# Side-chain changes in a nanobody directed at methionine adenosyltransferase

The starting design is a 124-residue nanobody (VHH) that adopts no well-defined position when modelled against its target, methionine adenosyltransferase from the spotted fever group. The target sequence may represent a single domain of the enzyme.

Target sequence: MVFGYACNETDSFMPAPIYYAHLLMTRQVYLRKQNILSWLRPDAQSQVTLRYENNKPIAIDTVVLSTQHHPAIQQKDLIEAVMEEIIKQALPSNLLHKDTKYLINPTGRFL

Starting nanobody: DVQLVESGGGLVQPGGSLRLSCAASGFLGDIRFMGWFRQAPGKEREFIGAILWSGGETYYAVSEKGRFTISRDNSKNTLYLQMNSLRPEDTAVYYCAAGKRAWRPREPEYYDYWGQGTLVTVSS

A model of the two together, with the target as the first chain:
């Protein structure tokens, strides 16, 4: 049960799902601090589920991203911005398939 | 299409105030941000501030530190820029802009429609 620690799945040697979730959060922080998505607020979390074949990630199955935001931003605009500026920019495009599921603030507004 | 027309520019003494208006017309249904930019002679266009058109959240360039206020009148589809404590370095052509995306309000390439500009001159 320790193969995941020494596995060369990513440049960082973290298990790939945790590594990609970390990339999403790092991108969220960058966009917030650089005022690119200035309505973002600090509290955020993400979860990435991968499909594997022969112990290699072949697809991202599900991306869950929840982010705190200013009340004025509408949910549809938040979803579009998170897709275009966080998810598509942080995750490798060859793993994002037409069947990949995206859940952005799935429980509603996060103020 | 969207048309933007700025007004309210002119000559003002240092320490004075001006209110600029931007009248928007045409189809506004997909507009997400409206903003103000300015361009002094020989300089690049500079972001002043923007507003989320549907929700009213405002964003300002750090350098403006409470001197400028952006507001809107929904009934007239008009964006305003209130400028107080004006200085000679505020002399510029002021532009109204509107964009279809809800992000990158500081970046002029993310705005789809531009007005012709209104000149503000701050001088004794």
């Amino acid at each position: 049960m320790v193969f995941g620690y020494a596995c060369n799945e990513t440049d960082s040697f973290m298990p790939a799902p945790i590594y990609y979730a970390h990339l999403l959060m790092t991108r969220q922080v960058y966009l917030r601090k650089q005022n690119i998505l200035s309505w973002l607020r600090p509290d955020a979390q993400s979860q990435v589920t991968l499909r594997y074949e022969n112990n290699k990630p072949i697809a991202i199955d599900t991306v869950v991203l929840s982010t705190q935001h200013h009340p004025a931003i509408q949910q549809k605009d938040l979803i579009e911005a998170v897709m275009e500026e966080i998810i598509k920019q942080a995750l490798p495009s060859n793993l994002l398939h037409k069947d990949t599921k995206y859940l952005i603030n799935p429980t509603g507004r996060f103020l | 299409d969207v048309q933007l027309v700025e007004s309210g520019g002119g000559l003002v003494q240092p320490g004075g105030s001006l209110r600029l208006s931007c009248a928007a017309s045409g189809f506004l249904g997909d507009i997400r941000f409206m903003g103000w930019f300015r361009q002094a002679p020989g300089k690049e266009r500079e972001f002043i501030g923007a507003i989320l058109w549907s929700g009213g959240e405002t964003y300002y360039a750090v350098s403006e530190k409470g001197r400028f206020t952006i507001s809107r009148d929904n009934s007239k589809n008009t964006l305003y820029l209130q400028m107080n404590s004006l200085r000679p370095e505020d002399t510029a052509v002021y532009y109204c802009a509107a964009g279809k995306r809800a992000w990158r309000p500081r970046e002029p390439e993310y705005y789809d429609y531009w007005g012709q500009g209104t000149l503000v001159t701050v001088s004794s």

All structures and binding outcomes described here are computational predictions, not measurements. Residues are numbered sequentially along each chain, rather than by an antibody convention. Every change is made in the nanobody, and each mutant is built on and compared with the current lead, the best design up to that point.

## CDR2 and the other binding loops

S54A, in CDR2, is a poorer predicted binder than the starting design. The change removes a hydroxyl group and keeps the side chain small. Neither version is placed reliably on the target, so no particular contact can account for the difference.

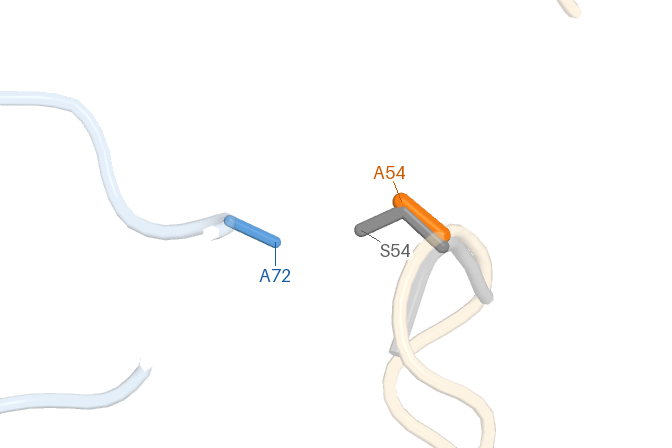
S54A near target A72, with the earlier binder superimposed on the mutant's pose and the old side chain in gray, the new one in orange and target residues in blue. Here and below, any dashes link polar atoms that lie close in one sampled model; some don't hold up in repeat predictions, and the text doesn't count them.

E57K/R106D also underperforms in silico. It reverses two charges, from negative to positive in CDR2 and from positive to negative in CDR3. The binding mode stays undefined, and the effects of the two reversals cannot be separated.

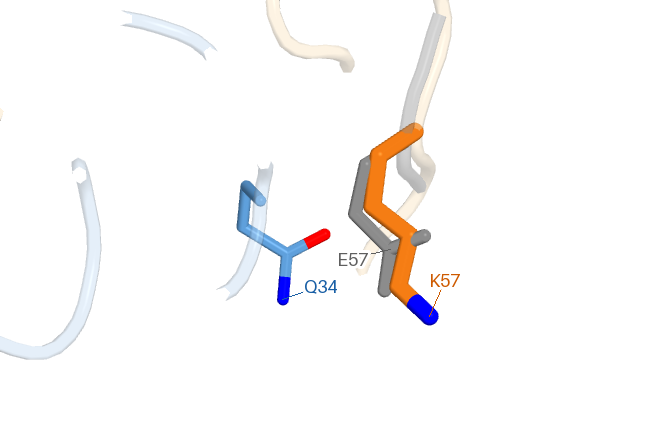
E57K and target Q34, with the earlier binder superimposed on the mutant's pose.

With R32D/Y59V, predicted binding is reduced. An acid replaces a basic residue in CDR1, and a small branched side chain replaces an aromatic ring in CDR2. There is again no dependable interface from which to read a cause.

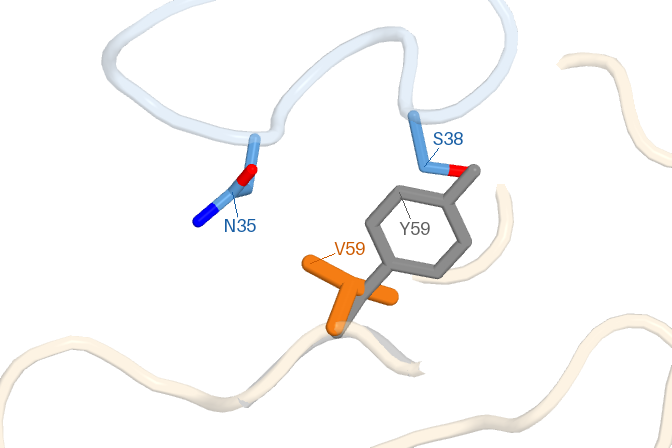
Y59V beside target N35 and S38, with the earlier binder overlaid on the mutant's pose.

E57N is predicted to be deleterious. Asparagine keeps this CDR2 position polar but shortens it and removes its charge. The result may reflect a preference for glutamate, although the complex is too uncertain to show why.

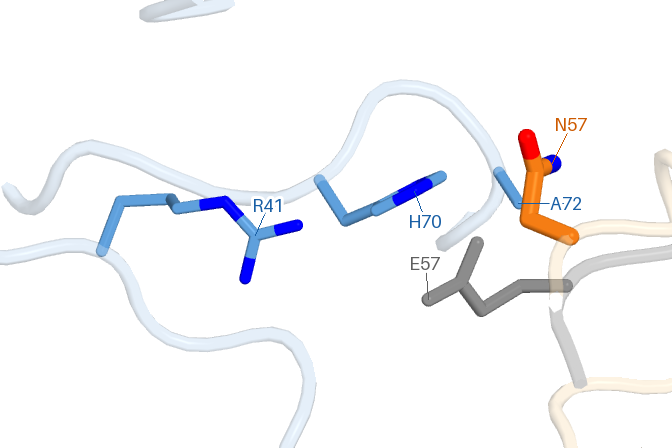
E57N with target R41, H70 and A72.

Y59W is likewise a poorer predicted binder. Enlarging the aromatic side chain does not settle the nanobody on the target, and the starting design remains the current lead.

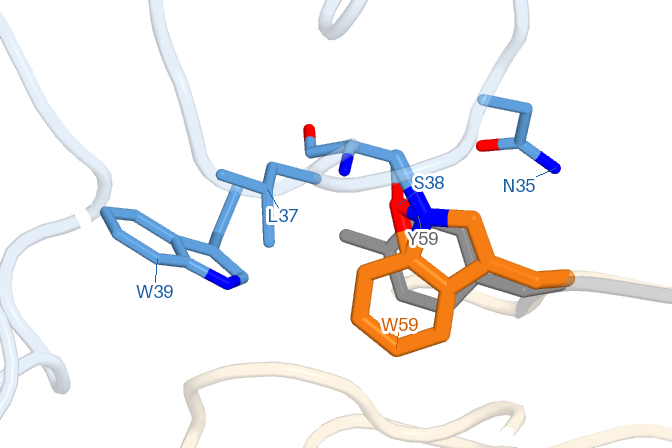
Y59W near target N35, L37, S38 and W39, with the earlier binder overlaid on the mutant's pose.

Y59Q/G99L outperforms the starting design in silico. The nanobody now takes up a defined position, in which its Q59 rests against N35 in a target loop. L99, in CDR3, makes no persistent contact with the target. A flexible amide may suit this polar loop better than a ring does, while replacing glycine may restrict the conformations open to CDR3. Neither change is tested alone, so the gain belongs to the pair, and both are carried forward.

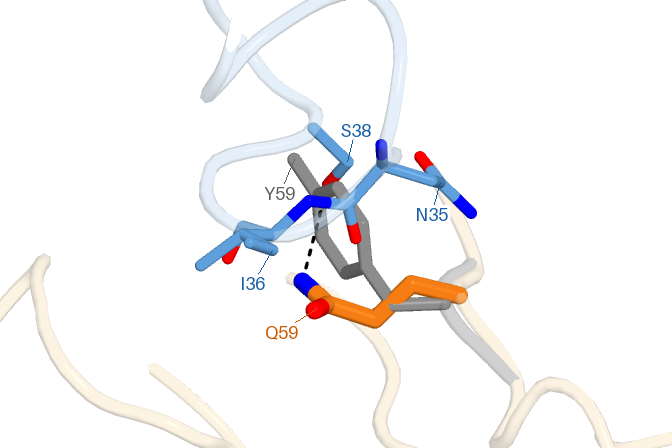
Y59Q beside target N35, I36 and S38, with the earlier binder superimposed on the mutant's pose.

## Charged side chains at the interface

Predicted binding is essentially unchanged by E57A/R106F. In the current lead, nanobody E57 forms a salt bridge with target R41 and lies against target H70, whereas alanine keeps only the H70 contact. Nanobody R106 hydrogen-bonds to the backbone of target N35 and contacts target I36, whereas phenylalanine keeps only the I36 contact. Two hydrogen bonds made by the nanobody backbone also disappear, from T58 to target N35 and from R104 to target E85. Either these polar interactions contribute little overall, or the new side chains offset their loss. The mutant is not retained.

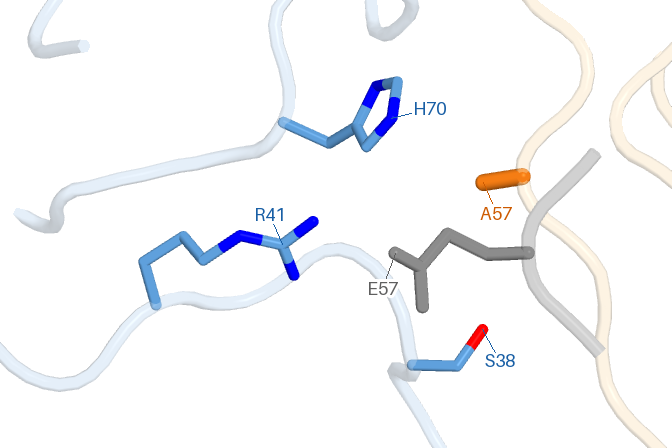
E57A with target S38, R41 and H70.

R32K/R106M is a better predicted binder and becomes the current lead. Lysine preserves the packing and salt bridge that arginine makes with target D77. Methionine gives up the hydrogen bond to the target N35 backbone but stays against target I36, a plausible partner for a flexible, nonpolar side chain.

Elsewhere, nanobody Q59 gains a hydrogen bond to the target N35 backbone, and nanobody R104 comes close to the similarly charged target R27. The backbone hydrogen bonds from nanobody T58 to target N35 and from nanobody R104 to target E85 are lost here too, which suggests that they are dispensable. The improvement cannot be assigned to either change alone.

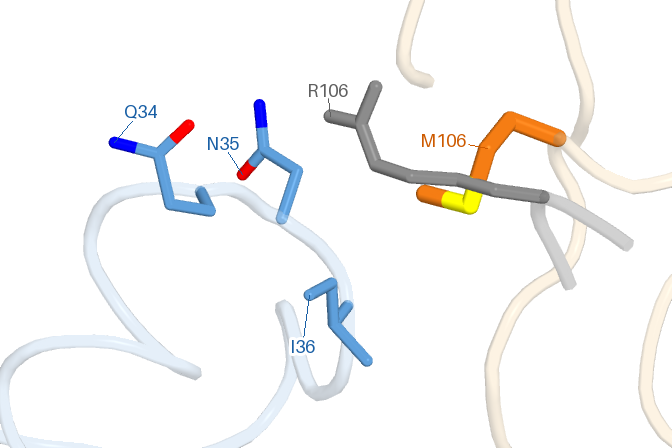
R106M beside target Q34, N35 and I36.

## Contacts with the target's loops and helices

S54W/A102M is predicted to be strongly deleterious. In the current lead, nanobody S54 only grazes target A72, while nanobody A102 sits against target W39 and hydrogen-bonds to it through the alanine backbone. With both side chains enlarged, the complex loses its defined arrangement. Tryptophan may be too bulky for position 54, or methionine may fit poorly at position 102, and this mutant does not distinguish the two.

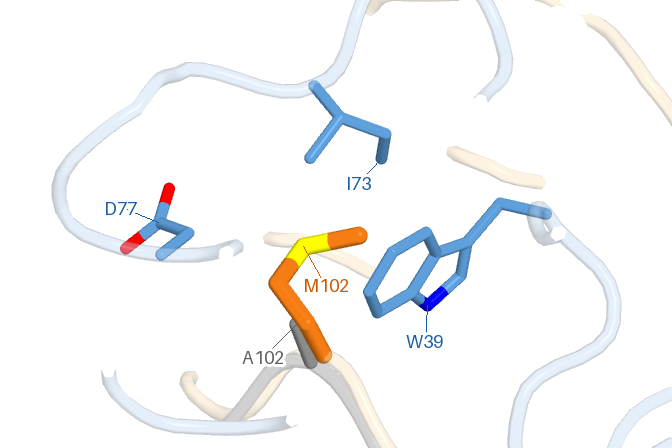
A102M among target W39, I73 and D77.

K32R/W103K is a much poorer predicted binder. Nanobody W103 lies across target L37 and the helical residues E80, A81, E84 and E85, and also hydrogen-bonds to E85. The mutant cannot be placed reliably. Lysine might seem a good match for this acidic helix, but it lacks the broad, flat surface of the indole ring. Because arginine at position 32 pairs with target D77 in an earlier lead, just as lysine does, W103K is the likelier cause.

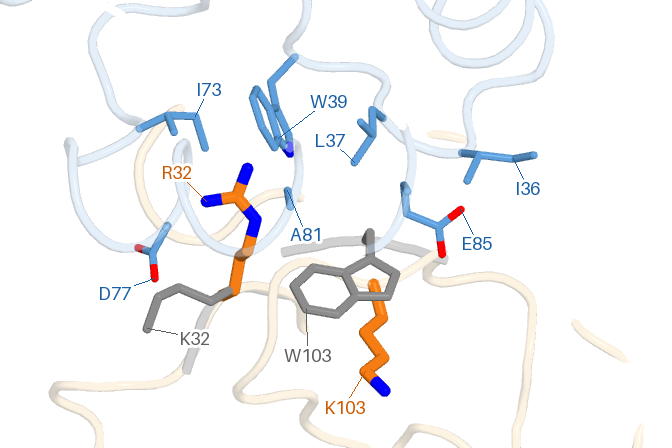
W103K and K32R with target I36, L37, W39, I73, D77, A81 and E85, the mutant being superimposed on the earlier design's pose.

Q59Y/M106R, which restores two starting residues, underperforms the current lead in silico. Nanobody Q59 hydrogen-bonds to both the target N35 backbone and target S38, whereas tyrosine simply leans on S38. Arginine at position 106 contacts target I36 as methionine does, without recovering its earlier hydrogen bond to target N35. Loss of the glutamine's hydrogen bonds is a reasonable explanation, though the arginine may contribute.

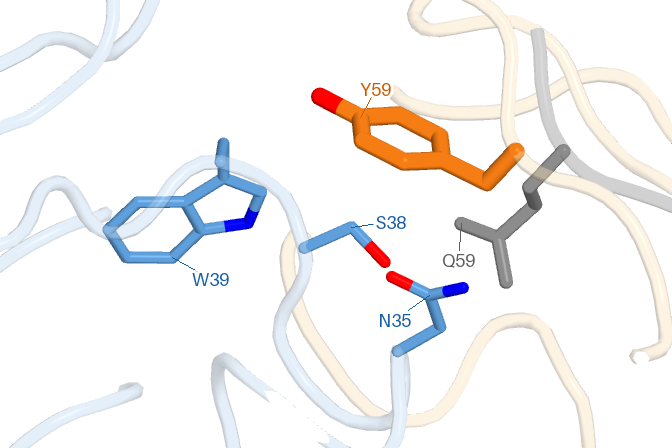
Q59Y beside target N35, S38 and W39.

Predicted binding is sharply reduced for G55I/W103L. Nanobody G55 makes only marginal contact with target H70 and A72, in contrast to the broad footprint of W103, and the mutant has no settled binding mode. Leucine is hydrophobic but offers neither the area nor the hydrogen-bond donor of tryptophan. Isoleucine could also crowd the target or distort a CDR2 turn that relies on glycine.

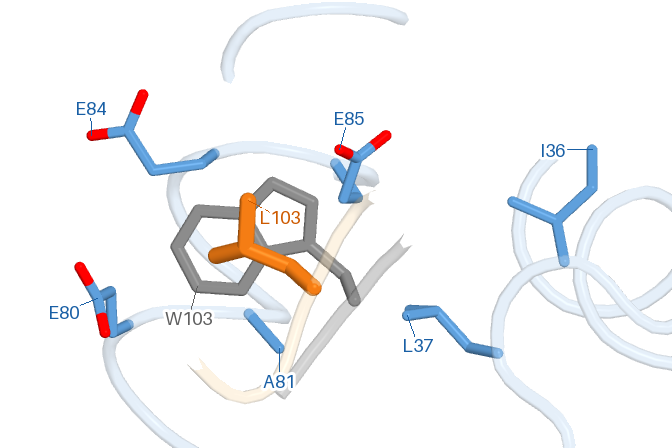
W103L with target I36, L37, E80, A81, E84 and E85.

L52V underperforms by a wide margin in silico. Nanobody L52 makes a hydrophobic contact with target I73, and this single change is enough to leave the complex without a defined geometry. Valine is shorter and branches closer to the backbone, so it may fail to reach I73 or may alter the shape of CDR2. Hydrophobic character alone appears insufficient here.

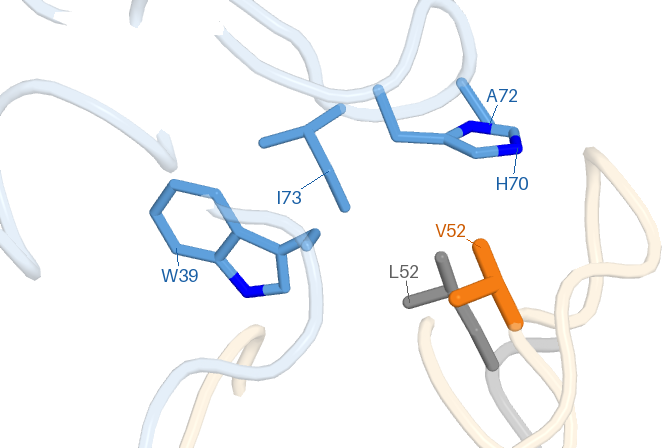
L52V among target W39, H70, A72 and I73.

F33Y/R104L is also a far poorer predicted binder. Nanobody F33 lightly brushes target S38 and W39. Nanobody R104 lies against target I36 and E85, forms a salt bridge with E85 and shares a main-chain hydrogen bond with I36. No reliable interface remains in the mutant. Leucine removes the positive charge near target R27, but it also removes the salt bridge, which may matter more. The added hydroxyl at position 33 could carry a separate cost.

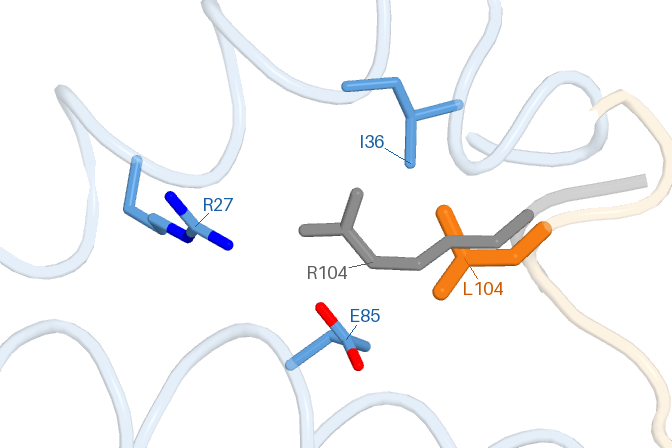
R104L with target R27, I36 and E85.

G55E/E57A is predicted to be highly deleterious. It places an acid where glycine skims target H70 and A72, and removes the acid that pairs with target R41 and rests on H70. The nanobody's position becomes uncertain. Since E57A is tolerated alongside R106F in an earlier lead, suspicion falls mainly on G55E. Both mutants that replace G55 fare badly, although each carries a second change.

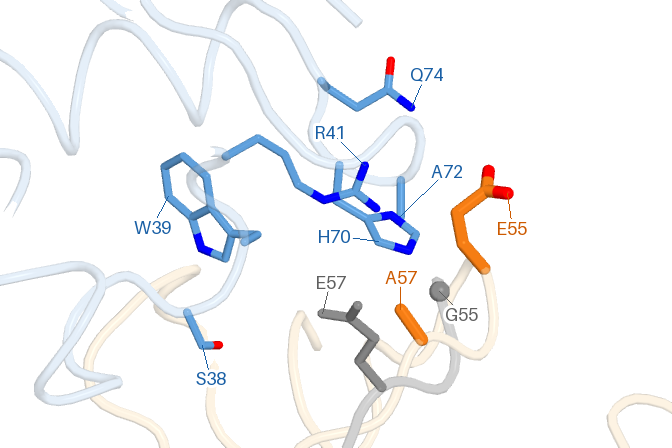
E57A and G55E near target S38, W39, R41, H70, A72 and Q74.

With A102L, predicted binding is improved. Leucine keeps the backbone hydrogen bond and packing that alanine makes with target W39, and extends to target I73 and D77. Nanobody M106 also gains a contact with target N35. The larger side chain probably fills a partly hydrophobic space that alanine leaves open. Position 102 can therefore accept more bulk, so the S54W/A102M result more likely reflects the tryptophan or the particular shape of methionine. A102L is incorporated into the current lead.

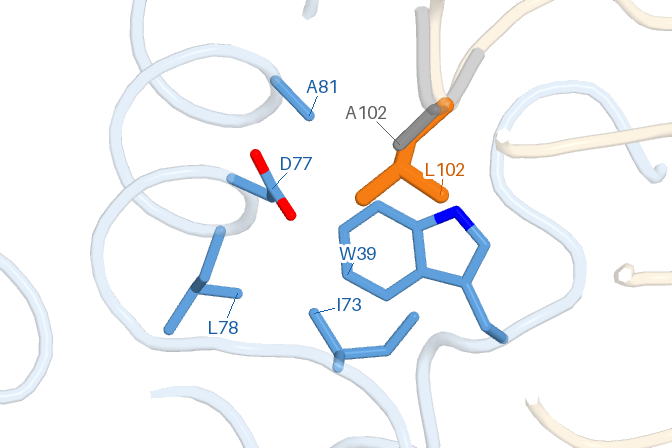
A102L among target W39, I73, D77, L78 and A81.

Q59Y/P108V greatly underperforms this lead in silico. Tyrosine again exchanges the hydrogen bonds to the target N35 backbone and target S38 for simple packing against S38. Neither proline nor valine at position 108 contacts the target consistently, so the contacts do not explain why the decline exceeds that of Q59Y/M106R. One possibility is that proline helps hold CDR3 in shape. Neither change is kept.

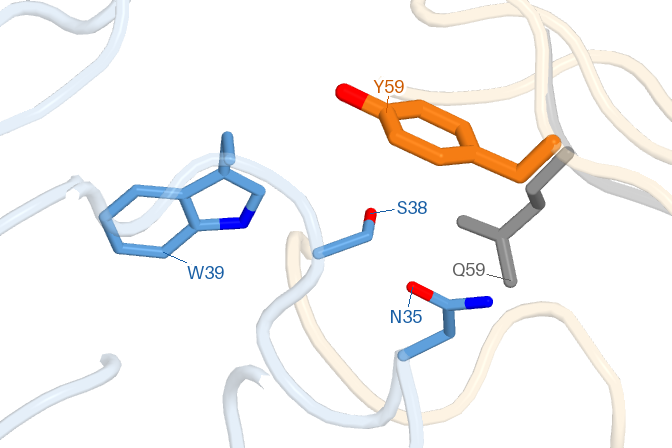
Q59Y with target N35, S38 and W39.

## The complete interface

The best design overall is R32K/Y59Q/G99L/A102L/R106M. It is a far better predicted binder than the starting nanobody, although confidence in its modelled interface is only moderate.

Final nanobody: DVQLVESGGGLVQPGGSLRLSCAASGFLGDIKFMGWFRQAPGKEREFIGAILWSGGETQYAVSEKGRFTISRDNSKNTLYLQMNSLRPEDTAVYYCAALKRLWRPMEPEYYDYWGQGTLVTVSS

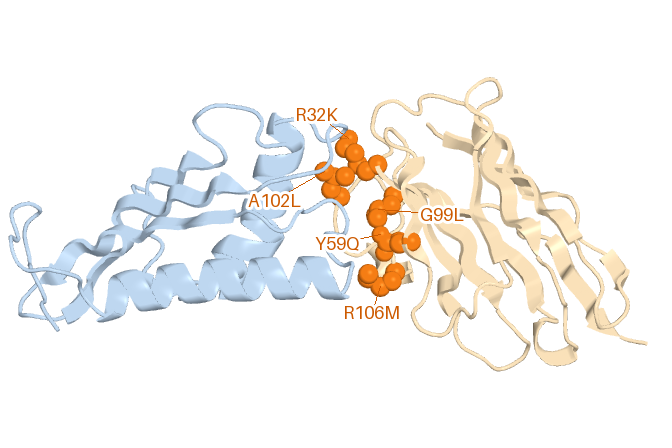
The final complex, with the target in pale blue, the nanobody in pale orange and side chains that differ from the starting design as orange spheres.

The predictions favor a binder whose CDR3 spans the target's N35–W39 loop and the helix running from D77 to E85. Leucine at nanobody position 102 reaches target W39, I73 and D77, and is the only change shown to help by itself. Tryptophan at 103 covers the helix, arginine at 104 pairs with target E85, and methionine at 106 lies along target N35 and I36. Leucine at 99 and proline at 108 may support the loop indirectly.

Around CDR3, the favored design has a positive side chain at 32 for target D77, leucine at 52 for target H70 and I73, and a hydrogen-bonding glutamine at 59 for target N35 and S38. Glutamate at 57 pairs with target R41, though that salt bridge appears dispensable in at least one context.

The predictions argue against shortening nanobody L52 to valine. Less directly, because the evidence comes from paired changes, they also argue against replacing W103 or R104, returning to tyrosine at 59, and placing large side chains at 54 or 55. What they favor is close hydrophobic and aromatic packing, bordered by polar side chains matched to the target's loop and charged residues.